# Editing a nanobody against a DUF4440 domain-containing protein

The target is a DUF4440 domain-containing protein, with this sequence: MTDDERAIRNVVDTWLAASKTGDLDTVLGLMTDDVLFLTPGQAPFGKDAFSKMSGGIKDVHIDGTSDIQEVQVFGEIAYLRNALRIVVTMPDGKVARRSGQTLTILRKEADGKWRVVRDANLVMADNA

The starting nanobody, numbered sequentially along its chain, is: EVQLVESGGGLVQAGGSLRLSCVASGISLRNSLLAWYRQPPGNERDWVATIEGDSTGYADSVKGRFTVSRDNAKNTLYLQMNSLEPEDTATYYCWDVNHMIWGQGTLVTVSS

Here is the predicted structure of the unmutated complex.
């Protein structure tokens, strides 16, 4: 495993850990200033919109697992395909389950850190 | 475009009632776990109510006064707020938990 591949895998681990503790600043630091997120049925949205949607939500527990399927590095650009399983638990115990894959483009920025620049998110609600 | 749009907020005297609506476009609310949250000035968003199918849940502070409901034909989530108190003053947000989509909020101000 190359140093670049290891760093990209660490971006995923850091993102998940920070999300579980509500550490928005850490998550924002893992993306470029010009990041775009793509989700079905929504216009692409950037870092500011992500920050507003992720603002403090009291008494909700979000738990997630990541199973990285592939990582490919091409100089200072990489892509990552990840299988996610997300469980959202509401204060009254009701649960929403979501799963699916993401395709993420990362860029190695001038400070030597890998950051998310594009994220296509196909994580969807789990339906019976 | 996928979006949730809240409406029905405004100024009301204590003891009054308001009905909030949240209309979805670009997605169906039919099978979603839906919630109302409120954000009092200078505070975090507090849970108000959930609905999934016919199952509902309420925060202790609103139990017996607020009723969450949905109309699947209109793709709309509602919050009936009765016996309003000044502490209910907040911006109210609807949330589709399954799609992870929030509305923009509607302001409710309850005066003495």
């Amino acid at each position: 495993m190359t140093d670049d591949e290891r760093a990209i895998r660490n971006v995923v681990d850091t993102w998940l850990a920070a999300s579980k503790t509500g550490d928005l600043d850490t998550v924002l630091g893992l993306m470029t200033d010009d990041v775009l997120f793509l989700t079905p049925g929504q216009a692409p949205f950037g870092k500011d919109a992500f920050s507003k949607m992720s603002g403090g939500i009291k008494d909700v527990h979000i738990d997630g697992t990541s199973d990285i399927q592939e990582v490919q590095v091409f100089g200072e650009i990489a892509y990552l395909r990840n299988a996610l399983r997300i469980v959202v638990t509401m204060p009254d115990g009701k649960v929403a389950r979501r799963s699916g894959q993401t395709l993420t483009i990362l860029r190695k920025e001038a400070d030597g850190k890998w950051r998310v620049v594009r994220d296509a998110n196909l994580v969807m609600a789990d339906n019976a | 475009e996928v979006q949730l749009v809240e409406s029905g907020g405004g100024l009301v005297q204590a003891g009054g009632s308001l009905r909030l609506s949240c209309v979805a476009s670009g997605i169906s609310l039919r099978n979603s776990l839906l919630a109302w949250y409120r954000q009092p000035p200078g505070n975090e968003r507090d849970w108000v109510a959930t609905i999934e199918g016919d199952s509902t849940g309420y925060a202790d502070s609103v139990k017996g006064r607020f009723t969450v409901s949905r109309d699947n034909a209109k793709n709309t989530l509602y919050l009936q707020m009765n016996s309003l108190e000044p502490e209910d003053t907040a911006t109210y947000y609807c949330w589709d938990v399954n799609h992870m989509i929030w509305g923009q909020g509607t302001l409710v101000t309850v005066s003495s």

All structures and shifts in binding described here come from prediction, and none from measurement.

## Step 1: Leu33 to Asp and Glu52 to Tyr

The nanobody's Leu33, in CDR1, rests against Met90, Lys94, Val95 and Ala96 of the target. Its Glu52, in CDR2, lies against the same lysine. With Asp and Tyr in their places, the design underperforms badly in silico, and the starting design remains the parent sequence.

Asp33 reaches only Ala96. Tyr52 touches Met90 and Lys94 and hydrogen bonds to the target's Asp92, but the binder's Thr50 loses its hold on Met90 and Asp92, and its Ser55 lets go of Lys94. A short, charged side chain is probably a poor cover for this largely nonpolar patch, though the paired changes cannot be judged separately.

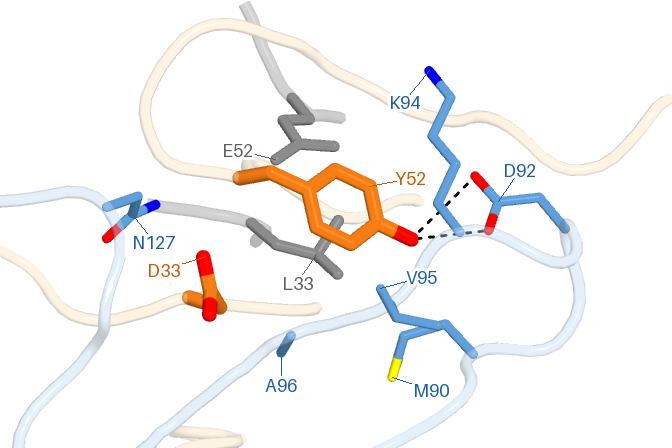
Leu33 to Asp and Glu52 to Tyr near the target's Met90, Asp92, Lys94, Val95 and Ala96, with old side chains in gray, new ones in orange and target residues in blue. Each close-up shows one of several predicted models, with close polar atoms joined by dashes; the text follows the consensus of the predictions, so the two can differ.

## Step 2: Gly57 to Ile

Gly57, in the binder's CDR2, only grazes the target's Asp92 and Lys94. Giving it an isoleucine side chain leaves the ranking about where it was, so the change is not kept.

Ile57 leans on Asp92. In the binder's framework, Tyr37 picks up the target's Val60, while Glu44 and Arg45 engage its Gly56. Meanwhile the binder's Thr50 slips off Met90 and its Trp95 leaves the target's own Ile57. These gains and losses may simply cancel.

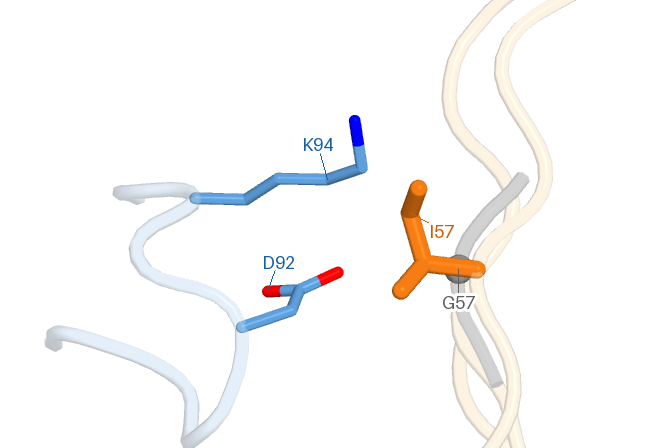
Gly57 to Ile beside the target's Asp92 and Lys94.

## Step 3: Thr50 to Lys

The binder's Thr50, also in CDR2, sits against the target's Met90 and Asp92 and hydrogen bonds to the aspartate. Lysine here is strongly disfavored by the calculation and is dropped.

The model cannot place this variant on the target with confidence, so there are no new contacts to read. Lysine could in principle pair with Asp92, but it may be too long for the space, and it would bring a positive charge close to the target's Lys94.

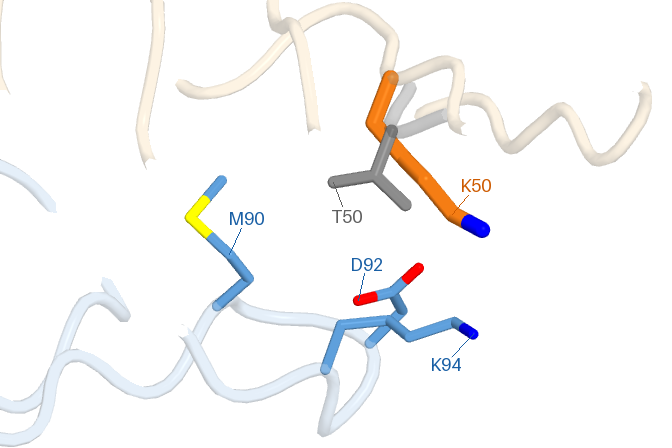
Thr50 to Lys, shown with the target's Met90, Asp92 and Lys94.

## Step 4: Glu52 to Arg

The binder's Glu52 lies along the target's Lys94, and switching to arginine reverses its charge. The variant outperforms the parent sequence in silico and takes its place.

Arg52 gives up the lysine contact and hydrogen bonds to the backbone of the target's Val95. The binder's Glu44 and Arg45 also engage the target's Gly56, and its Trp95 leaves the target's Ile57, but those shifts appeared in step 2 without benefit. The gain could come from the new hydrogen bond, or from removing a negative charge in the neighborhood of the target's Asp92.

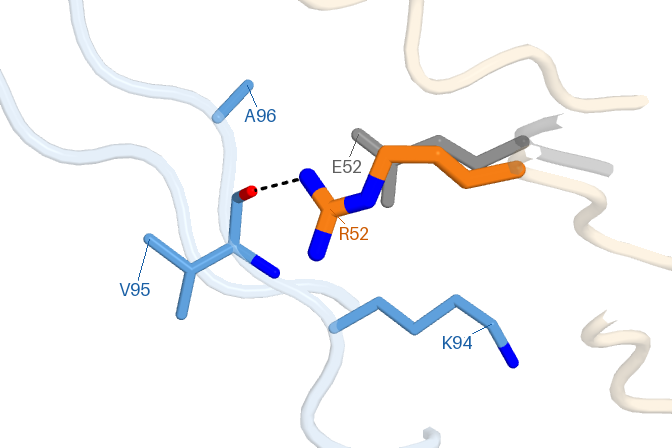
Glu52 to Arg next to the target's Lys94, Val95 and Ala96.

## Step 5: Leu33 to Pro and Arg52 to Asn

The binder's Leu33 covers the target's Met90 and the stretch from Lys94 to Ala96, while its Arg52 bonds to the Val95 backbone. With proline and asparagine substituted, the design ranks far worse, and neither change is carried forward.

No reliable binding mode emerges. Proline has less reach than leucine and lacks the backbone NH that a strand uses for pairing, so it may disturb both the contact and the local fold. A contribution from Asn52 cannot be ruled out.

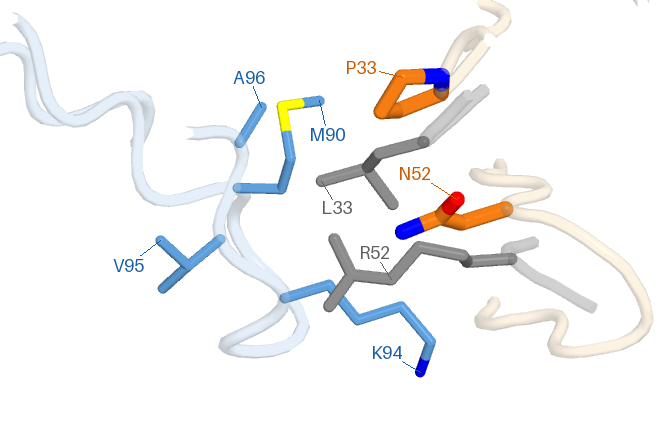
Leu33 to Pro and Arg52 to Asn, shown with the target's Met90, Lys94, Val95 and Ala96.

## Step 6: His99 to Trp

His99, in the binder's CDR3, just brushes the target's Arg98. The calculation is indifferent to a tryptophan here, and histidine stays.

The larger ring reaches the target's Met124. Aromatic rings often sit well against methionine, but this contact probably lies too far out on the rim of the interface to add much.

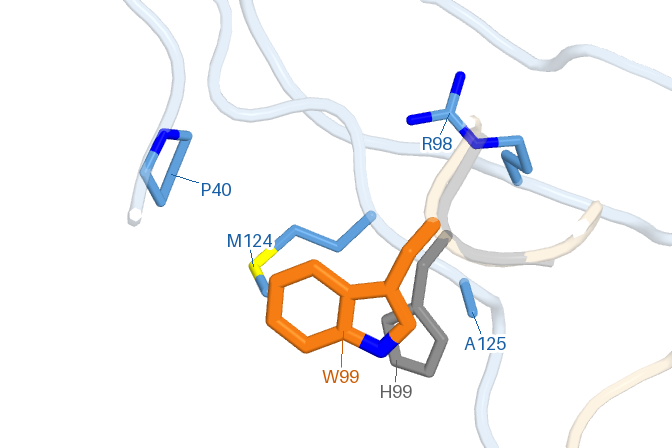
His99 to Trp among the target's Pro40, Arg98, Met124 and Ala125.

## Step 7: Ser55 to Asn

Ser55, in the binder's CDR2, hydrogen bonds to the target's Lys94. An asparagine version ranks level with the parent sequence and is not adopted.

Asn55 keeps the bond and also lies against the lysine, and the binder's Thr50 forms its own hydrogen bond to Lys94. Such bonds may be worth little to a flexible lysine that water can satisfy just as well.

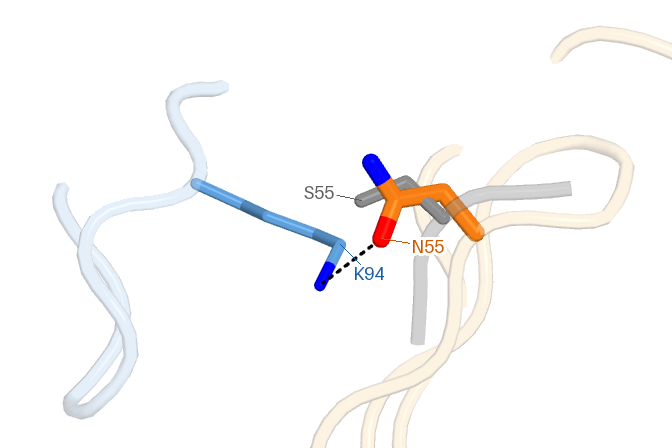
Ser55 to Asn beside the target's Lys94.

## Step 8: Arg52 to Ala

The binder's Arg52 hydrogen bonds to the backbone of the target's Val95, something an alanine side chain cannot do. In silico, the two designs perform about equally, and arginine is retained.

Ala52 simply touches the target's Lys94. Since neither the bond nor the positive charge is missed, the gain in step 4 probably owes more to removing glutamate than to adding arginine.

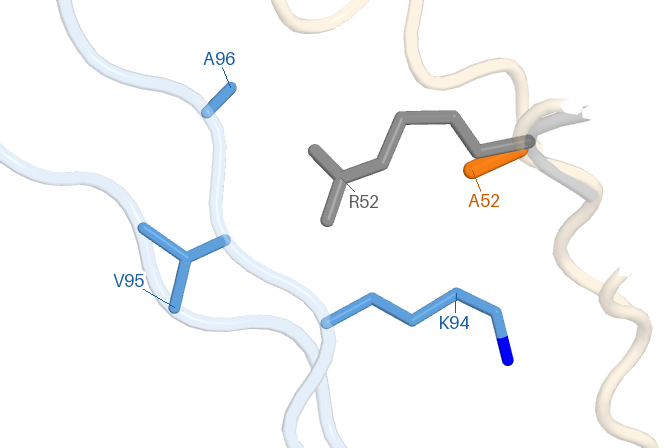
Arg52 to Ala near the target's Lys94, Val95 and Ala96.

## Step 9: Leu33 to Tyr

Here the binder's Leu33, which touches the target's Met90, Lys94, Val95 and Ala96, is changed on its own. Tyrosine underperforms by a wide margin and is discarded.

The ring still meets Met90, Lys94 and Ala96 but misses Val95. Farther away, the binder's Arg45 loses a backbone hydrogen bond with the target's Lys58. A long, rigid side chain with a polar tip may not fit where leucine does, nudging the whole nanobody out of position.

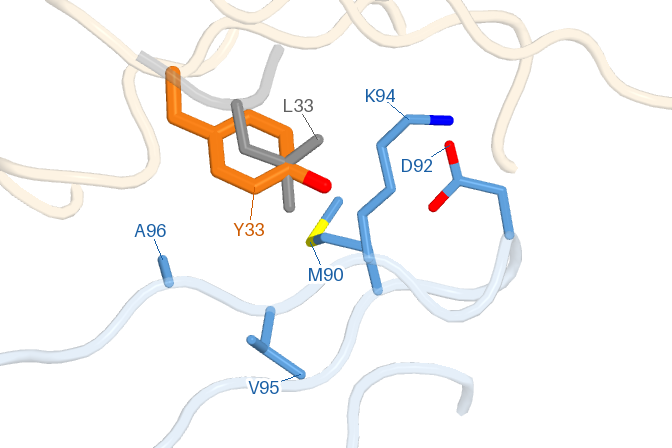
Leu33 to Tyr with the target's Met90, Asp92, Lys94, Val95 and Ala96.

## Step 10: Thr50 to Trp

The binder's Thr50 is tucked against the target's Met90 and hydrogen bonded to its Asp92. Putting tryptophan there makes the design rank much worse, so threonine remains.

As with lysine, the prediction fails to settle on a trustworthy complex. The two replacements differ in chemistry but are both far larger than threonine, which suggests that space is the limit.

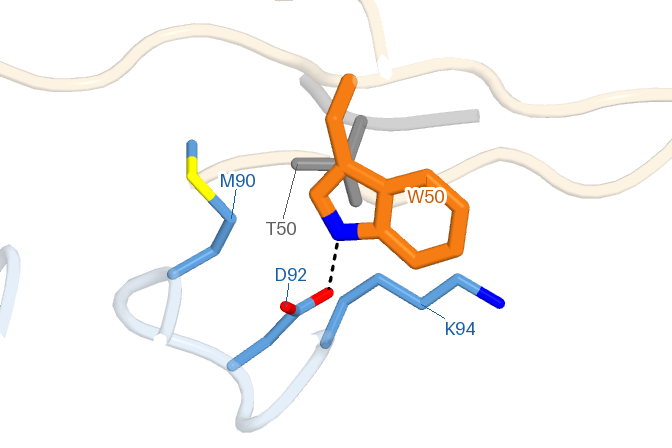
Thr50 to Trp, shown with the target's Met90, Asp92 and Lys94.

## Step 11: Met100 to Asp

Met100, in the binder's CDR3, lies against the target's Arg98. Aspartate would offer that arginine an opposite charge. The calculation heavily disfavors the change, and it is left behind.

The variant's placement on the target is too uncertain to interpret. Methionine may work by covering the arginine's hydrocarbon stem and flat face, a job that aspartate is too short and polar to do. An opposite charge helps only if the geometry allows the pair to form.

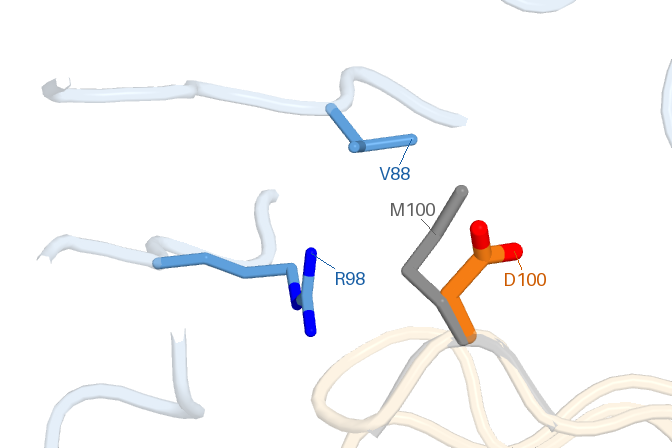
Met100 to Asp near the target's Val88 and Arg98, with the variant laid onto the pose of the parent sequence.

## Step 12: Arg52 to Gln

The binder's Arg52, with its hydrogen bond to the target's Val95 backbone, now becomes a neutral glutamine. The ranking hardly moves, and the parent sequence keeps arginine.

Gln52 preserves the bond and also touches the target's Lys94. It resembles the original glutamate in shape, yet matches arginine in the calculation, which supports the idea that the negative charge was the liability.

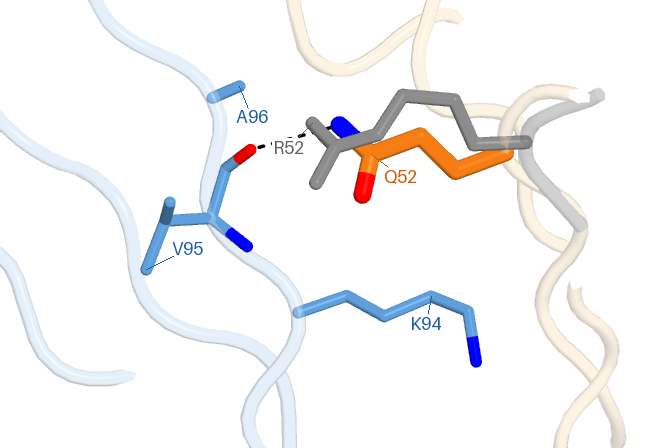
Arg52 to Gln beside the target's Lys94, Val95 and Ala96.

## Step 13: Asn98 to Ser

Asn98, in the binder's CDR3, makes a backbone hydrogen bond to the target's Arg98 and touches its Ala125. Serine is favored by the calculation, and this variant becomes the parent sequence.

Ser98 keeps the backbone bond and sheds the Ala125 contact. No new interaction explains the improvement, though a smaller side chain might let the loop settle more comfortably against the target's strand.

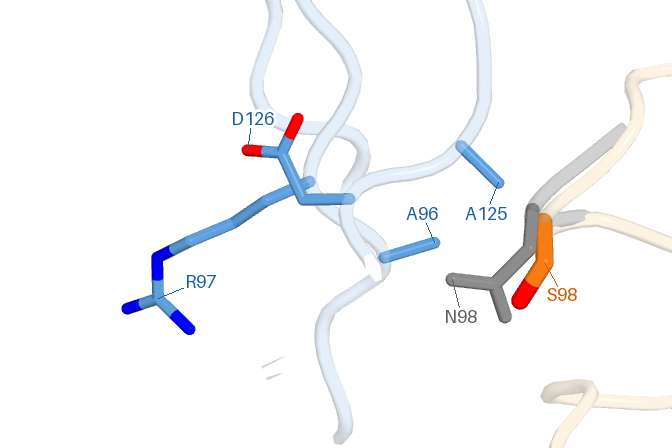
Asn98 to Ser near the target's Ala96, Arg97, Ala125 and Asp126.

## Step 14: Leu33 to Phe

The binder's Leu33 still sits on the target's Met90, Lys94, Val95 and Ala96. Phenylalanine, which is also nonpolar but larger, ranks worse, and leucine stays.

Phe33 touches the same residues, while the binder's Ile101 loses contact with the target's Gln42. The setback is milder than with tyrosine, albeit against a different parent sequence. Together, the two suggest that a flat ring fits less well than a branched chain, and that a hydroxyl adds to the cost.

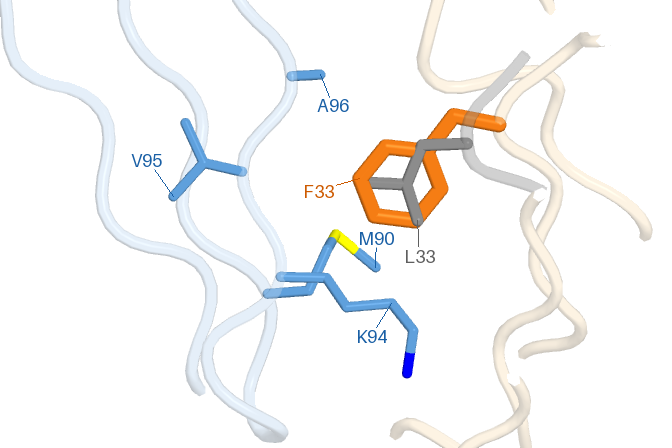
Leu33 to Phe against the target's Met90, Lys94, Val95 and Ala96.

## Step 15: Thr50 to Ile

The binder's Thr50 touches the target's Met90 and hydrogen bonds to its Asp92. Isoleucine keeps the branched shape but has no hydroxyl. It neither outperforms nor underperforms the parent sequence, and is not taken up.

Ile50 trades the hydrogen bond for a nonpolar fit against Met90, Asp92 and Lys94. The binder's Asp46 also meets the target's Lys58, though it comes close to the like-charged Asp59 of the target. Compact size seems to matter more at position 50 than the hydrogen bond does.

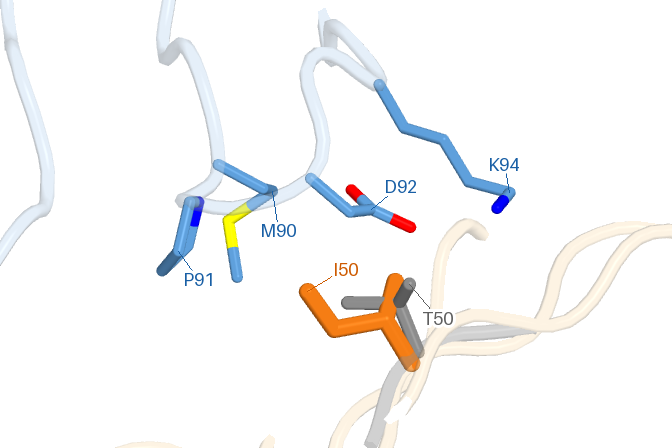
Thr50 to Ile with the target's Met90, Pro91, Asp92 and Lys94.

## Step 16: Ser55 to Gln and His99 to Asn

The binder's Ser55 hydrogen bonds to the target's Lys94, and its His99 makes glancing contact with the target's Arg98 and Ala125. With glutamine and asparagine in these positions, the design ranks better, and both changes are kept.

Gln55 only skims Lys94, which now hydrogen bonds to the binder's Thr50. Asn99 stays as loosely engaged as histidine was. The Thr50 bond also appeared in step 7 without a gain, so the contacts do not really explain this result, and neither change can be credited alone.

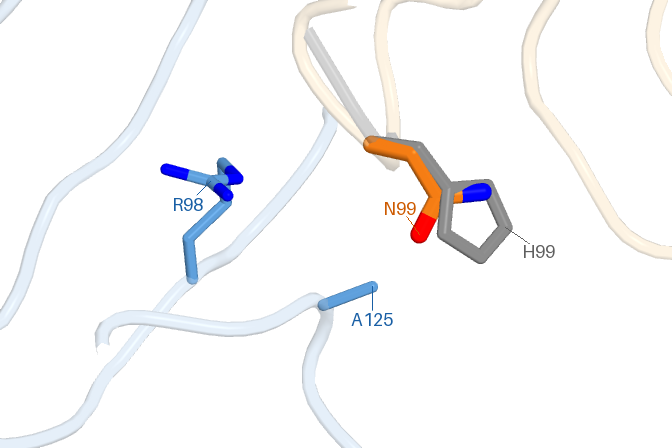
His99 to Asn near the target's Arg98 and Ala125.

## The resulting design

The best design carries Glu52 to Arg, Ser55 to Gln, Asn98 to Ser and His99 to Asn. It far outperforms the starting nanobody in silico, and its interface is predicted with confidence.

Its sequence is: EVQLVESGGGLVQAGGSLRLSCVASGISLRNSLLAWYRQPPGNERDWVATIRGDQTGYADSVKGRFTVSRDNAKNTLYLQMNSLEPEDTATYYCWDVSNMIWGQGTLVTVSS

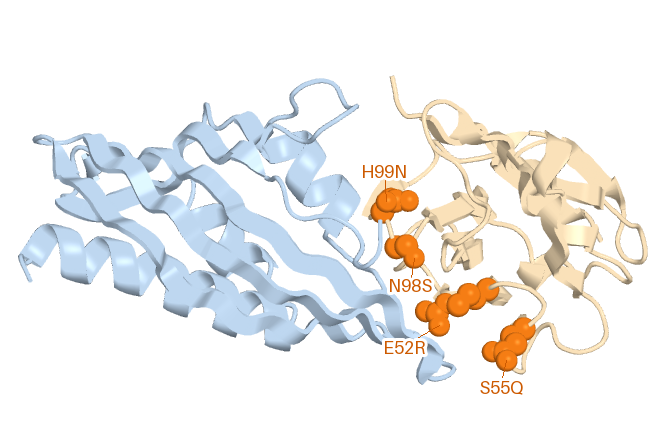
The whole final complex, with the target in pale blue, the binder in pale orange and the side chains that differ from the start as orange spheres.

## What this target wants from a binder

The predictions favor a close, mostly nonpolar fit around the target's Met90 and nearby Val88, Val60 and Ala96. The binder supplies it through Leu33, Tyr37, Thr50, Trp95 and Val97, with Trp47 against the target's Pro91 and Asp92. Beyond this core, the binder's Arg45 hydrogen bonds to the target's backbone between Lys52 and Lys58, Asp46 forms a salt bridge with Lys58, Trp102 touches the target's Ile57, and Val2 bonds to its Gly41. Of these binder residues, only Leu33 and Thr50 were varied, so the roles of the others rest on the modelled structure.

The calculation prefers leucine at binder position 33 and a compact, branched threonine or isoleucine at 50. At 52 it accepts arginine, glutamine or alanine. In CDR3 it favors a small serine at 98, with the backbone bond to the target's Arg98 intact, and methionine at 100. Positions 55, 57 and 99 appear more forgiving.

The predictions argue against aromatic rings at 33, long or bulky side chains at 50, glutamate at 52 and aspartate at 100. Aspartate and proline at 33 are also suspect, although each was tried only alongside another change. On this surface, adding contacts or an opposite charge is not enough to improve predicted binding, and the designs that rank best leave the snug core as it is.